# Designing a minibinder for flagellar assembly factor FliW

The target is flagellar assembly factor FliW from an unclassified member of the Ignavibacteriota.

Target sequence: MEKQEVTLLKIKTLHFGEIEIENDKIFHFPDGLLGFENFNNFVLINHEETEPLRWLISIDDPTIGFPLINPWIVDIKYNPGKSIDLETEAAFVVITLGNKERVMTANMKAPLVLGVETREGRQIVMSSDKYSTKQPVIHTTSEEV

Starting binder sequence: MKYLTELQKRILKAIEEAYESGKISEEKYKELIEKVEEKYEKIVEKYKDKNDYNDFKVEQDIFSEFLVKDFLKLQ

Here is the predicted structure of the unmutated complex.
């Protein structure tokens, strides 16, 4: 059977050990992320102990990773308008993890936009003034379903 | 649907709440549920022979967000 071979890439992450990913699962960010413009290749992974977060791990430097969450888990009324074409693109927002003194927050103003089929990504800044860069993520949103 | 992500659970809950509050008709409710189920089944079929359950959940999130467009029209 002569299907296209899927290339496996081994990555030593800082917090999740060594992972293997299929080459066609890599997201390419031509302009990187805000503050990380020189990092262009990422993989998005799941880690069971931190559900519902997802982790965007740099292939260029696997010690760099960003916890992400779907913005609709945080705010079901989140509306990116025309900035994101939900027919072909997916959105995630960067989490700042909490501690004893501060709650976890999500940057709802600057979502990451991922092409579902193209695997190209970008980070945009929403023009609406109703979205916060530090939206609290409240524990009560989904765990009782 | 056995392996729903938190995003999918949140979407389904929002659809159910909209129906229970009278914001959408029974016909619209059934239409939205069918779209969620169709998408879920398509992803399950795509990944049925895969060993890595973690990729399955990531792909479910990515390929399920288009359903938010229909839900946003209800807001």
């Amino acid at each position: 059977m002569e299907k296209q071979e899927v290339t496996l890439l081994k990555i030593k992450t800082l917090h999740f050990g060594e992972i293997e990913i299929e080459n066609d699962k890599i997201f390419h960010f031509p302009d990187g992320l805000l503050g990380f413009e020189n990092f262009n290749n990422f993989v998005l992974i799941n880690h069971e102990e931190t559900e519902p977060l997802r982790w965007l791990i740099s292939i260029d430097d696997p010690t760099i990773g960003f916890p992400l969450i779907n913005p609709w888990i945080v705010d079901i009324k989140y509306n990116p308008g025309k900035s994101i074409d939900l027919e072909t693109e997916a959105a995630f927002v960067v989490i700042t993890l909490g501690n004893k003194e501060r709650v976890m927050t999500a940057n709802m103003k600057a979502p990451l936009v991922l092409g579902v089929e193209t695997r190209e990504g970008r980070q945009i800044v929403m023009s609406s003034d109703k979205y916060s860069t530090k939206q609290p993520v409240i524990h009560t949103t989904s765990e009782e379903v | 649907m056995k392996y729903l992500t938190e995003l999918q659970k949140r979407i389904l809950k929002a659809i159910e709440e909209a129906y229970e509050s009278g914001k959408i008709s029974e016909e619209k409710y059934k239409e939205l549920i069918e779209k969620v189920e169709e998408k879920y089944e398509k992803i399950v079929e795509k990944y049925k022979d895969k060993n890595d359950y973690n990729d399955f959940k990531v792909e479910q999130d990515i390929f399920s967000e288009f359903l938010v467009k229909d839900f946003l029209k209800l807001q």

Every structure and binding effect described here comes from computation, not from experiment.

## Helix 3 and its surroundings

In the binder's third helix, Val58 rests against the target's Leu44 and Ile45, while Lys69 lies along its Leu86 and Glu87, forming a salt bridge with the latter. Are V58I and K69Y together predicted to weaken the interaction?

Yes, the predicted interaction weakens, so the starting sequence remains the working design. The mutant has no reliable modelled placement. Tyrosine cannot form the salt bridge and isoleucine may crowd its site, but the two effects cannot be separated.

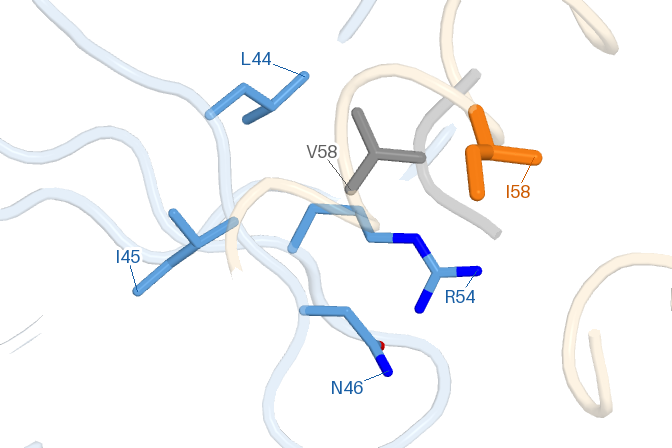
V58I near the target's Leu44, Ile45, Asn46 and Arg54, overlaid on the earlier pose, with the old side chain gray, the new one orange and target residues blue. Each close-up shows one of several predicted models, with close polar atoms joined by dashes; the text counts only contacts that most of the models share.

Also in helix 3, Glu59 pairs with the target's Arg119, Lys69 pairs with its Glu87, and Leu72 only grazes the region around its Trp72 and Ile76. Is the combination E59K, K69P and L72P favourable or unfavourable for predicted binding?

Unfavourable, and the mutations are dropped. How this mutant would dock is uncertain. Lys59 would put a positive charge beside an arginine, and prolines, lacking a backbone NH, tend to break helices.

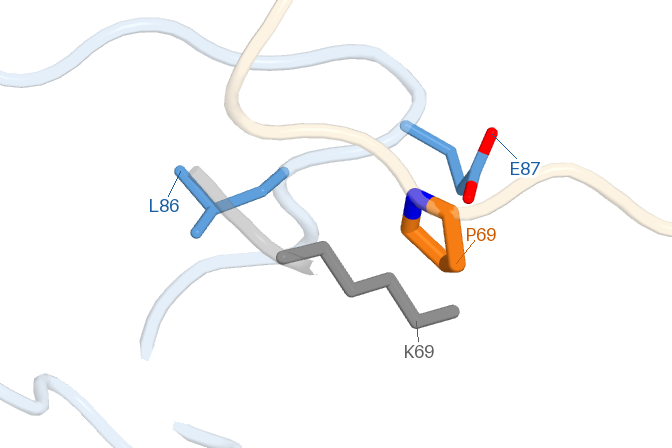
K69P beside the target's Leu86 and Glu87, overlaid on the earlier pose.

The binder's Lys9, in helix 1, touches the target's terminal Val145, and Phe71, in helix 3, leans on the target's Ile76. What do K9Y and F71R do to the computed affinity?

They lower it, and neither is kept. No dependable pose emerges. Replacing an aromatic ring with a charged group beside Ile76 is a plausible cost, although K9Y may contribute.

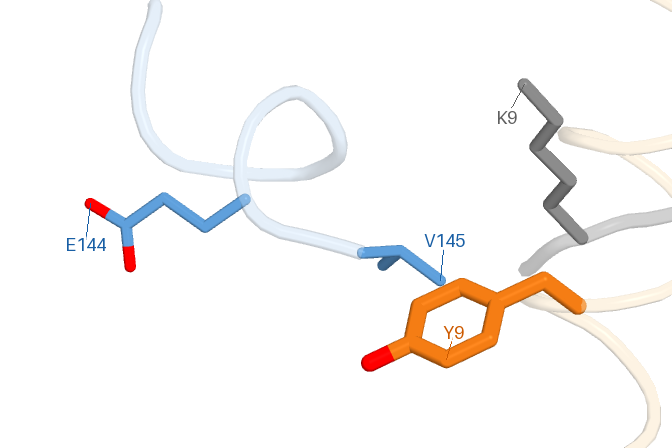
K9Y near the target's Glu144 and Val145, overlaid on the earlier pose.

Lys57, in helix 3, lies against the target's Asn46 and makes a salt bridge with its Glu51. With K57L, is the binder predicted to become less sticky toward the target?

No, it is predicted to become much stickier, and this mutant becomes the working design. Leu57 gives up the salt bridge but packs against the target's Asn46 and Arg54. The binder shifts, forming salt bridges from its Lys46 to the target's Glu117 and from its Asp55 to the target's Arg119. Some helix 1 contacts disappear, and the binder's Asp52 approaches the target's like-charged Glu22. Leucine probably suits this spot because it can cover the hydrocarbon stem of Arg54 without bringing another positive charge close.

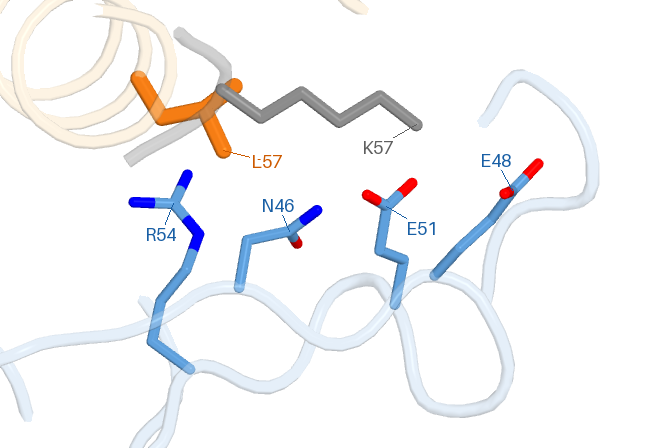
K57L among the target's Asn46, Glu48, Glu51 and Arg54.

In this pose, neither Lys30 in helix 2 nor Phe63 in helix 3 keeps steady contact with the target. What would you expect from K30E with F63L?

Expect weaker binding, likely, so the working design stands. Glu30 stays off the interface and Leu63 just brushes the target's Val116. The binder moves again, losing the bridge from its Lys46 to the target's Glu117 and the contact of its Leu7 with the target's Trp72, while regaining a few earlier contacts. The effect is presumably indirect, perhaps through the packing of the binder's own helices.

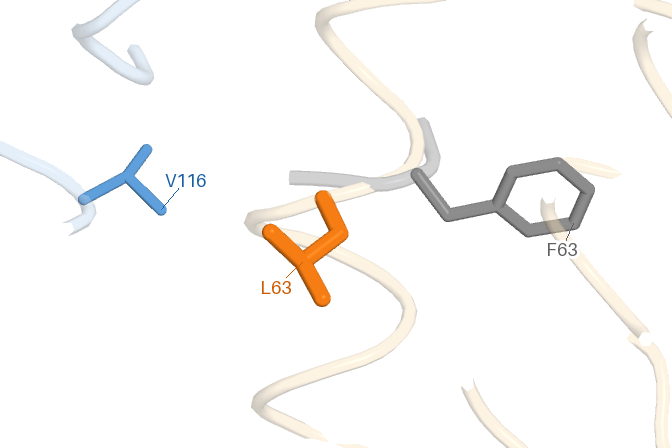
F63L near the target's Val116, with the old binder overlaid on the new pose.

Along helix 3, Asn54 touches the target's Ile45 and hydrogen-bonds to the backbone of its Asn46. The binder's Asp61 forms a salt bridge with the target's Arg54, hydrogen-bonds to its Asn70 and touches its Phe92, while Val68 sits on the target's Trp72. Do N54I, D61S and V68R weaken the modelled interaction?

Yes, severely, and all three are discarded. The mutant cannot be placed with confidence. Isoleucine has no hydrogen-bonding side chain, serine has no charge, and arginine brings charge to a nonpolar contact, so any of them could be responsible.

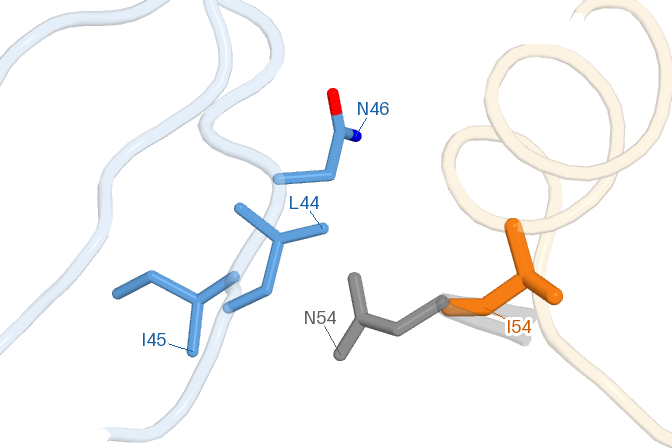
N54I beside the target's Leu44, Ile45 and Asn46, overlaid on the earlier pose.

In the middle of helix 3, Ile62 covers the target's stretch from Glu87 to Ala90. Glu65 nestles against the target's Trp72, Leu86 and Ala90 and hydrogen-bonds to the backbone of its Ala91. Are I62E and E65M favourable or unfavourable for predicted binding?

Strongly unfavourable, leaving the working design unchanged. No trustworthy pose is found. Glu62 would face two target glutamates, Glu87 and Glu89, and methionine is a poor substitute for a carboxylate that accepts a backbone hydrogen bond. Both are reasonable suspects.

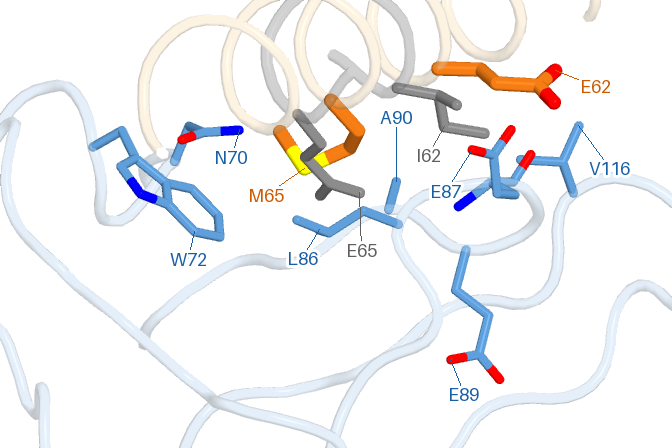
I62E and E65M with the target's Asn70, Trp72, Leu86, Glu87, Glu89, Ala90 and Val116.

## Helix 1 and the contacts near Trp72 and Glu87

The binder's Arg10, in helix 1, lies across the target's Ile76. What does R10I do to the predicted affinity?

It lowers it sharply, and this mutant is set aside. The shorter Ile10 touches the target's Ile73 instead. In helix 3, Asp61 loses the target's Asn70 and Phe92, and Glu65 loses its Leu86, while new contacts join Glu65 to the target's Asn70 and Phe66 to its Glu87. These rearrangements do not clearly explain so large a drop.

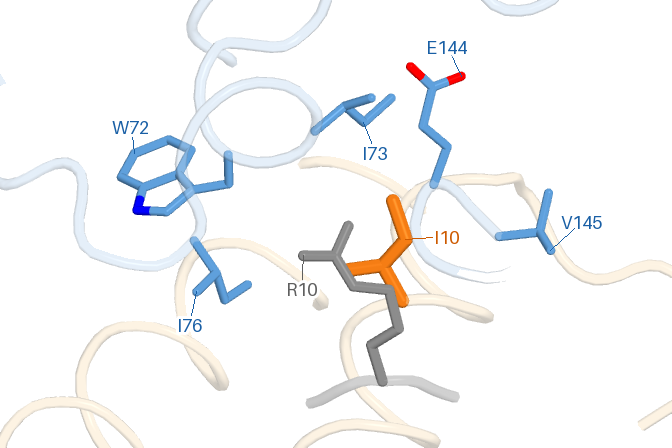
R10I with the target's Trp72, Ile73, Ile76, Glu144 and Val145.

In the working design, Arg10 still rests on the target's Ile76, Lys30 has no lasting target contact, and Phe66, in helix 3, only skims the target's Leu86. With R10I, K30E and F66K together, is the binder predicted to become less sticky?

No, it is predicted to become stickier, and all three mutations enter the working design. Ile10 again meets the target's Ile73, Glu30 stays clear, and Lys66 packs against the target's Glu87 and forms a salt bridge with it. The binder's Glu6 recovers the target's Pro52 and Ile73, although Asp61 again loses the same two partners.

Since R10I alone fares badly, the gain depends on K30E, F66K or both. The new salt bridge is the most direct explanation, but F66K is never tried alone.

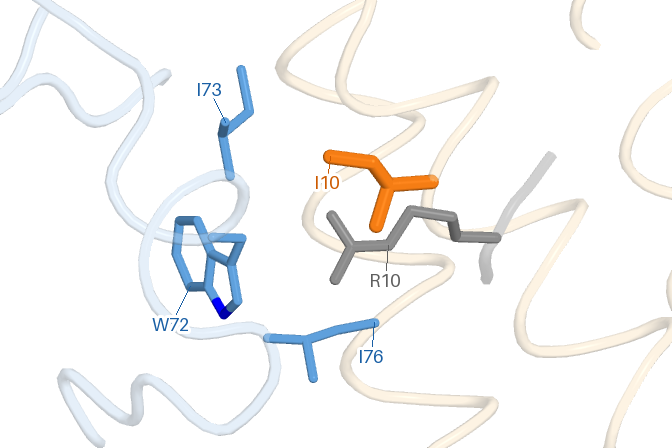
R10I in the triple mutant, with the target's Trp72, Ile73 and Ile76.

The binder's Thr5, just before helix 1, makes only glancing contact with the target's Arg54, and Phe63 has no steady partner on the target. What would you expect from T5N with F63L?

Expect much weaker binding, likely; neither mutation is kept. Both positions remain as peripheral as before, yet the binder's Glu6 loses the target's Pro52 and Ile10 loses its Ile73. Threonine often caps the start of a helix, so T5N might unsettle helix 1, though asparagine can cap helices too. F63L has now appeared in two poorer mutants, without being isolated in either.

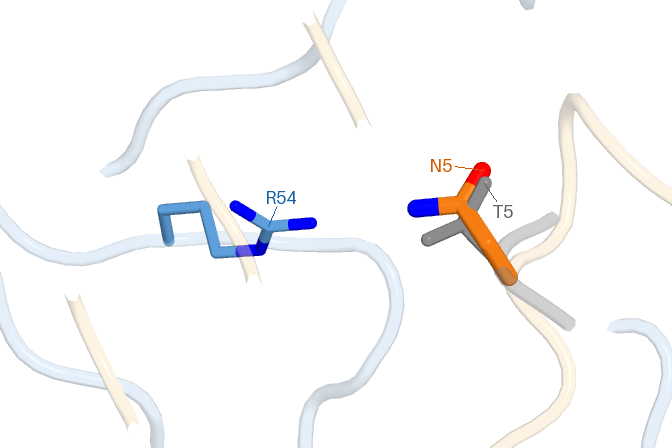
T5N near the target's Arg54.

Ile11, in helix 1, lightly touches the target's Ile76. Does I11V weaken the computed interaction?

Yes, the computed interaction weakens, and Ile11 stays. Valine, one carbon smaller, no longer reaches the target consistently. That carbon may matter at the edge of the nonpolar patch or within the binder's core.

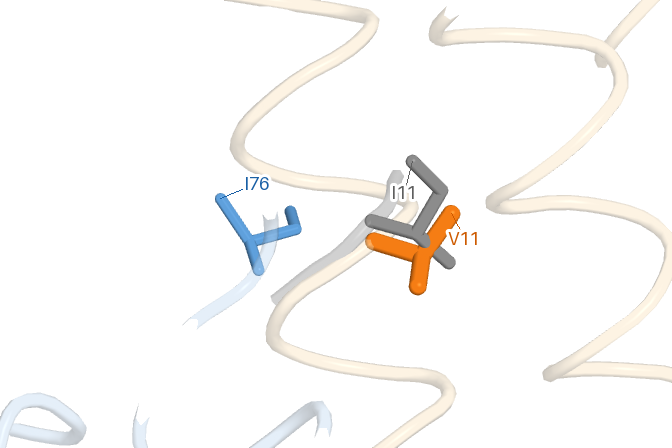
I11V near the target's Ile76.

The binder's Lys28, in helix 2, is away from the interface, Lys66 pairs with the target's Glu87, and Val68 touches the target's Trp72 and Ile76. Are K28Q, K66I and V68A favourable or unfavourable for predicted binding?

Very unfavourable, so the working design holds. Gln28 makes no steady contact. Ile66 packs against the target's Leu86 and Glu87 but cannot form a salt bridge, and Ala68 keeps Trp72 while losing Ile76. The missing charge pair and thinner nonpolar cover probably outweigh the contacts gained, though their shares are unknown.

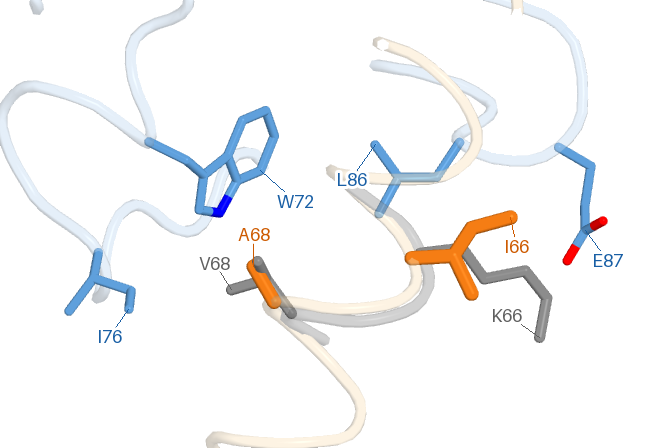
K66I and V68A with the target's Trp72, Ile76, Leu86 and Glu87.

## The face of helix 3 and the binder's N-terminal end

The binder's Leu57 packs against the target's Asn46 and Arg54, Asp61 pairs with that same arginine, and Val68 covers the target's Trp72 and Ile76. What do L57F, D61N and V68Q do to the predicted affinity?

They lower it greatly and are rejected. The binding mode becomes uncertain. Phenylalanine may be too bulky, asparagine removes the charge facing Arg54, and glutamine is polar. This echoes the earlier mutant that altered positions 61 and 68 together, but neither isolates a cause.

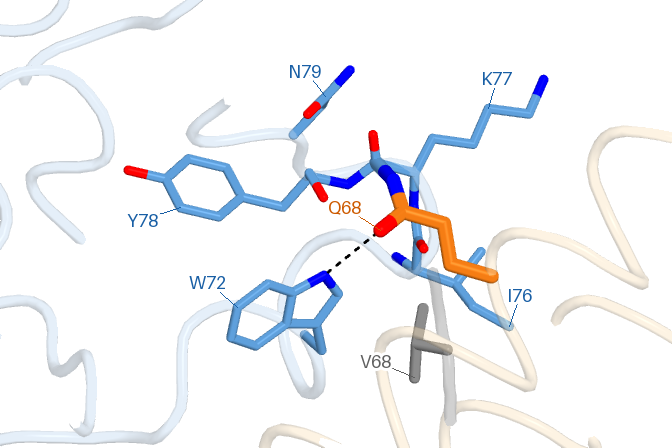
V68Q near the target's Trp72, Ile76, Lys77, Tyr78 and Asn79, overlaid on the earlier pose.

Leu4, in the binder's opening loop, and Gln8, in helix 1, make no lasting contact with the target. With L4P and Q8L, is the binder predicted to become less sticky?

No, it is predicted to become stickier, and both mutations join the working design. Neither new residue holds a contact with the target, so the interface offers no explanation. Proline might stiffen the loop, or leucine might stabilise the helix.

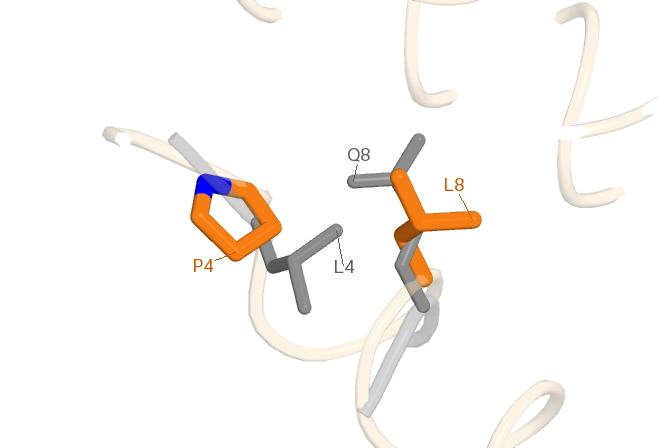
L4P and Q8L, with no target residue close enough to be drawn.

The binder's Asn54, in helix 3, hydrogen-bonds to the backbone of the target's Leu44 and Asn46 and touches its Ile45. What would you expect from N54W?

Expect far weaker binding, likely, so Asn54 is retained. Trp54 only grazes the target's Leu44 and Asn46, and both hydrogen bonds vanish. The binder's Lys46 also loses its bridge to the target's Glu117, and Asp55 leaves the target's Val116. A small amide seems to fit this exposed backbone in a way that a bulky ring cannot, consistent with the poor showing of the mutant containing N54I.

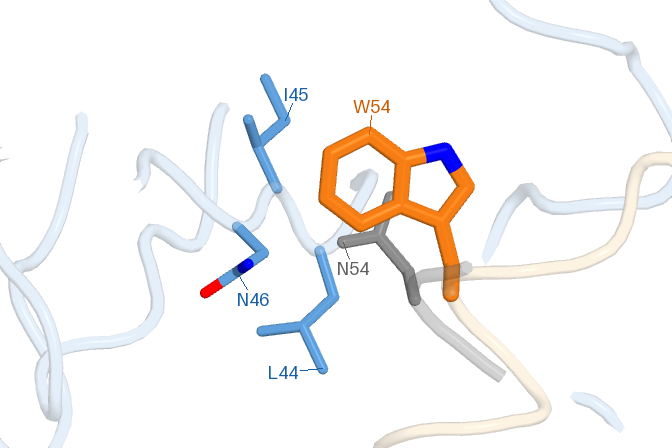
N54W beside the target's Leu44, Ile45 and Asn46.

Leu7, in helix 1, sits against the target's Trp72 and Ile73. Does L7I weaken the predicted interaction?

Yes, the predicted interaction weakens, and leucine stays. Ile7 keeps both partners and adds the target's Asn70, so lost contacts are not the explanation. Isoleucine branches closer to the backbone, which may suit the helix or this surface less well.

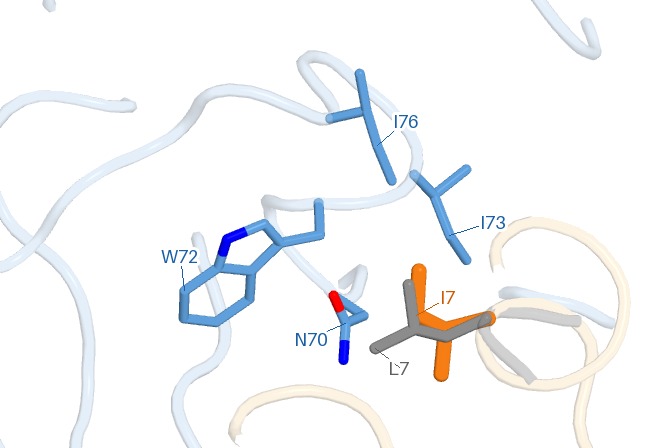
L7I with the target's Asn70, Trp72, Ile73 and Ile76.

The binder's Pro4 has no steady target contact, and Ile11 just reaches the target's Ile76. Are P4L and I11V favourable or unfavourable for predicted binding?

Unfavourable, and both are dropped. Neither Leu4 nor Val11 stays in touch with the target, while Leu7 picks up the target's Asn70. Because I11V is already unfavourable alone, this mutant cannot show whether Pro4 matters.

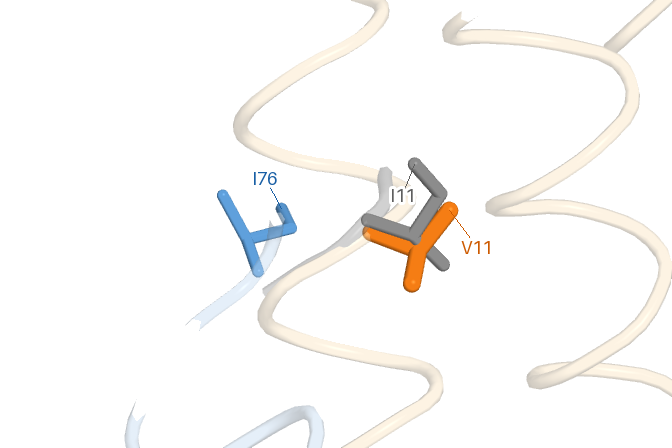
I11V in the double mutant, near the target's Ile76.

## What the target wants from a binder

The best design overall carries L4P, Q8L, R10I, K30E, K57L and F66K. It has a confidently modelled interface and is predicted to bind far better than the starting design.

Final binder sequence: MKYPTELLKIILKAIEEAYESGKISEEKYEELIEKVEEKYEKIVEKYKDKNDYNDFLVEQDIFSEKLVKDFLKLQ

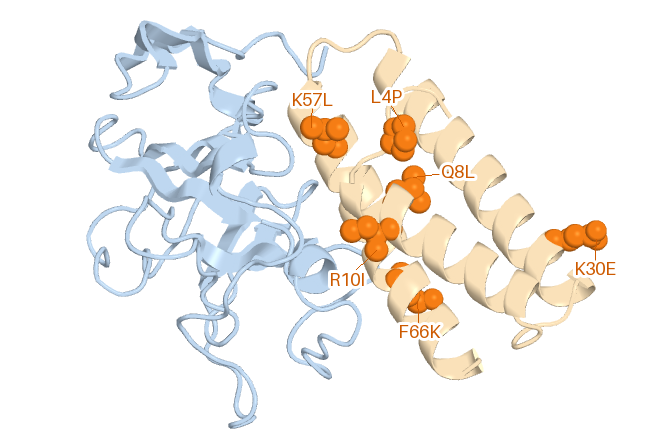
The final complex, with the target pale blue, the binder pale orange and the side chains that differ from the start shown as orange spheres.

Helix 3 carries most of the interface. The clearest single-mutation evidence favours a small amide at binder position 54, hydrogen-bonded to the backbone of the target's Leu44 and Asn46, and leucine rather than lysine at 57, against the target's Asn46 and Arg54.

On the less direct evidence of combined mutations, the predictions favour Asp61 facing the target's Arg54, nonpolar Ile62 over its residues 88 to 90, Glu65 reaching its Ala91 backbone, Lys66 paired with its Glu87, and Val68 on its Trp72. The final model also has salt bridges from the binder's Lys46, Asp52 and Asp55 to the target's Glu117, Lys25 and Arg119, respectively.

Helix 1 covers the target's nonpolar patch at Trp72, Ile73 and Ile76, where the predictions favour leucine at 7 and isoleucine at 11. Ile10 appears in an improved design only alongside Glu30 and Lys66.

The predictions argue against bulk at 54, prolines within helix 3, like charges facing each other, and shrinking or adding polarity to the side chains on the Trp72 patch. They also caution against treating positions outside the interface as free to change, since mutations there can move predicted binding in either direction.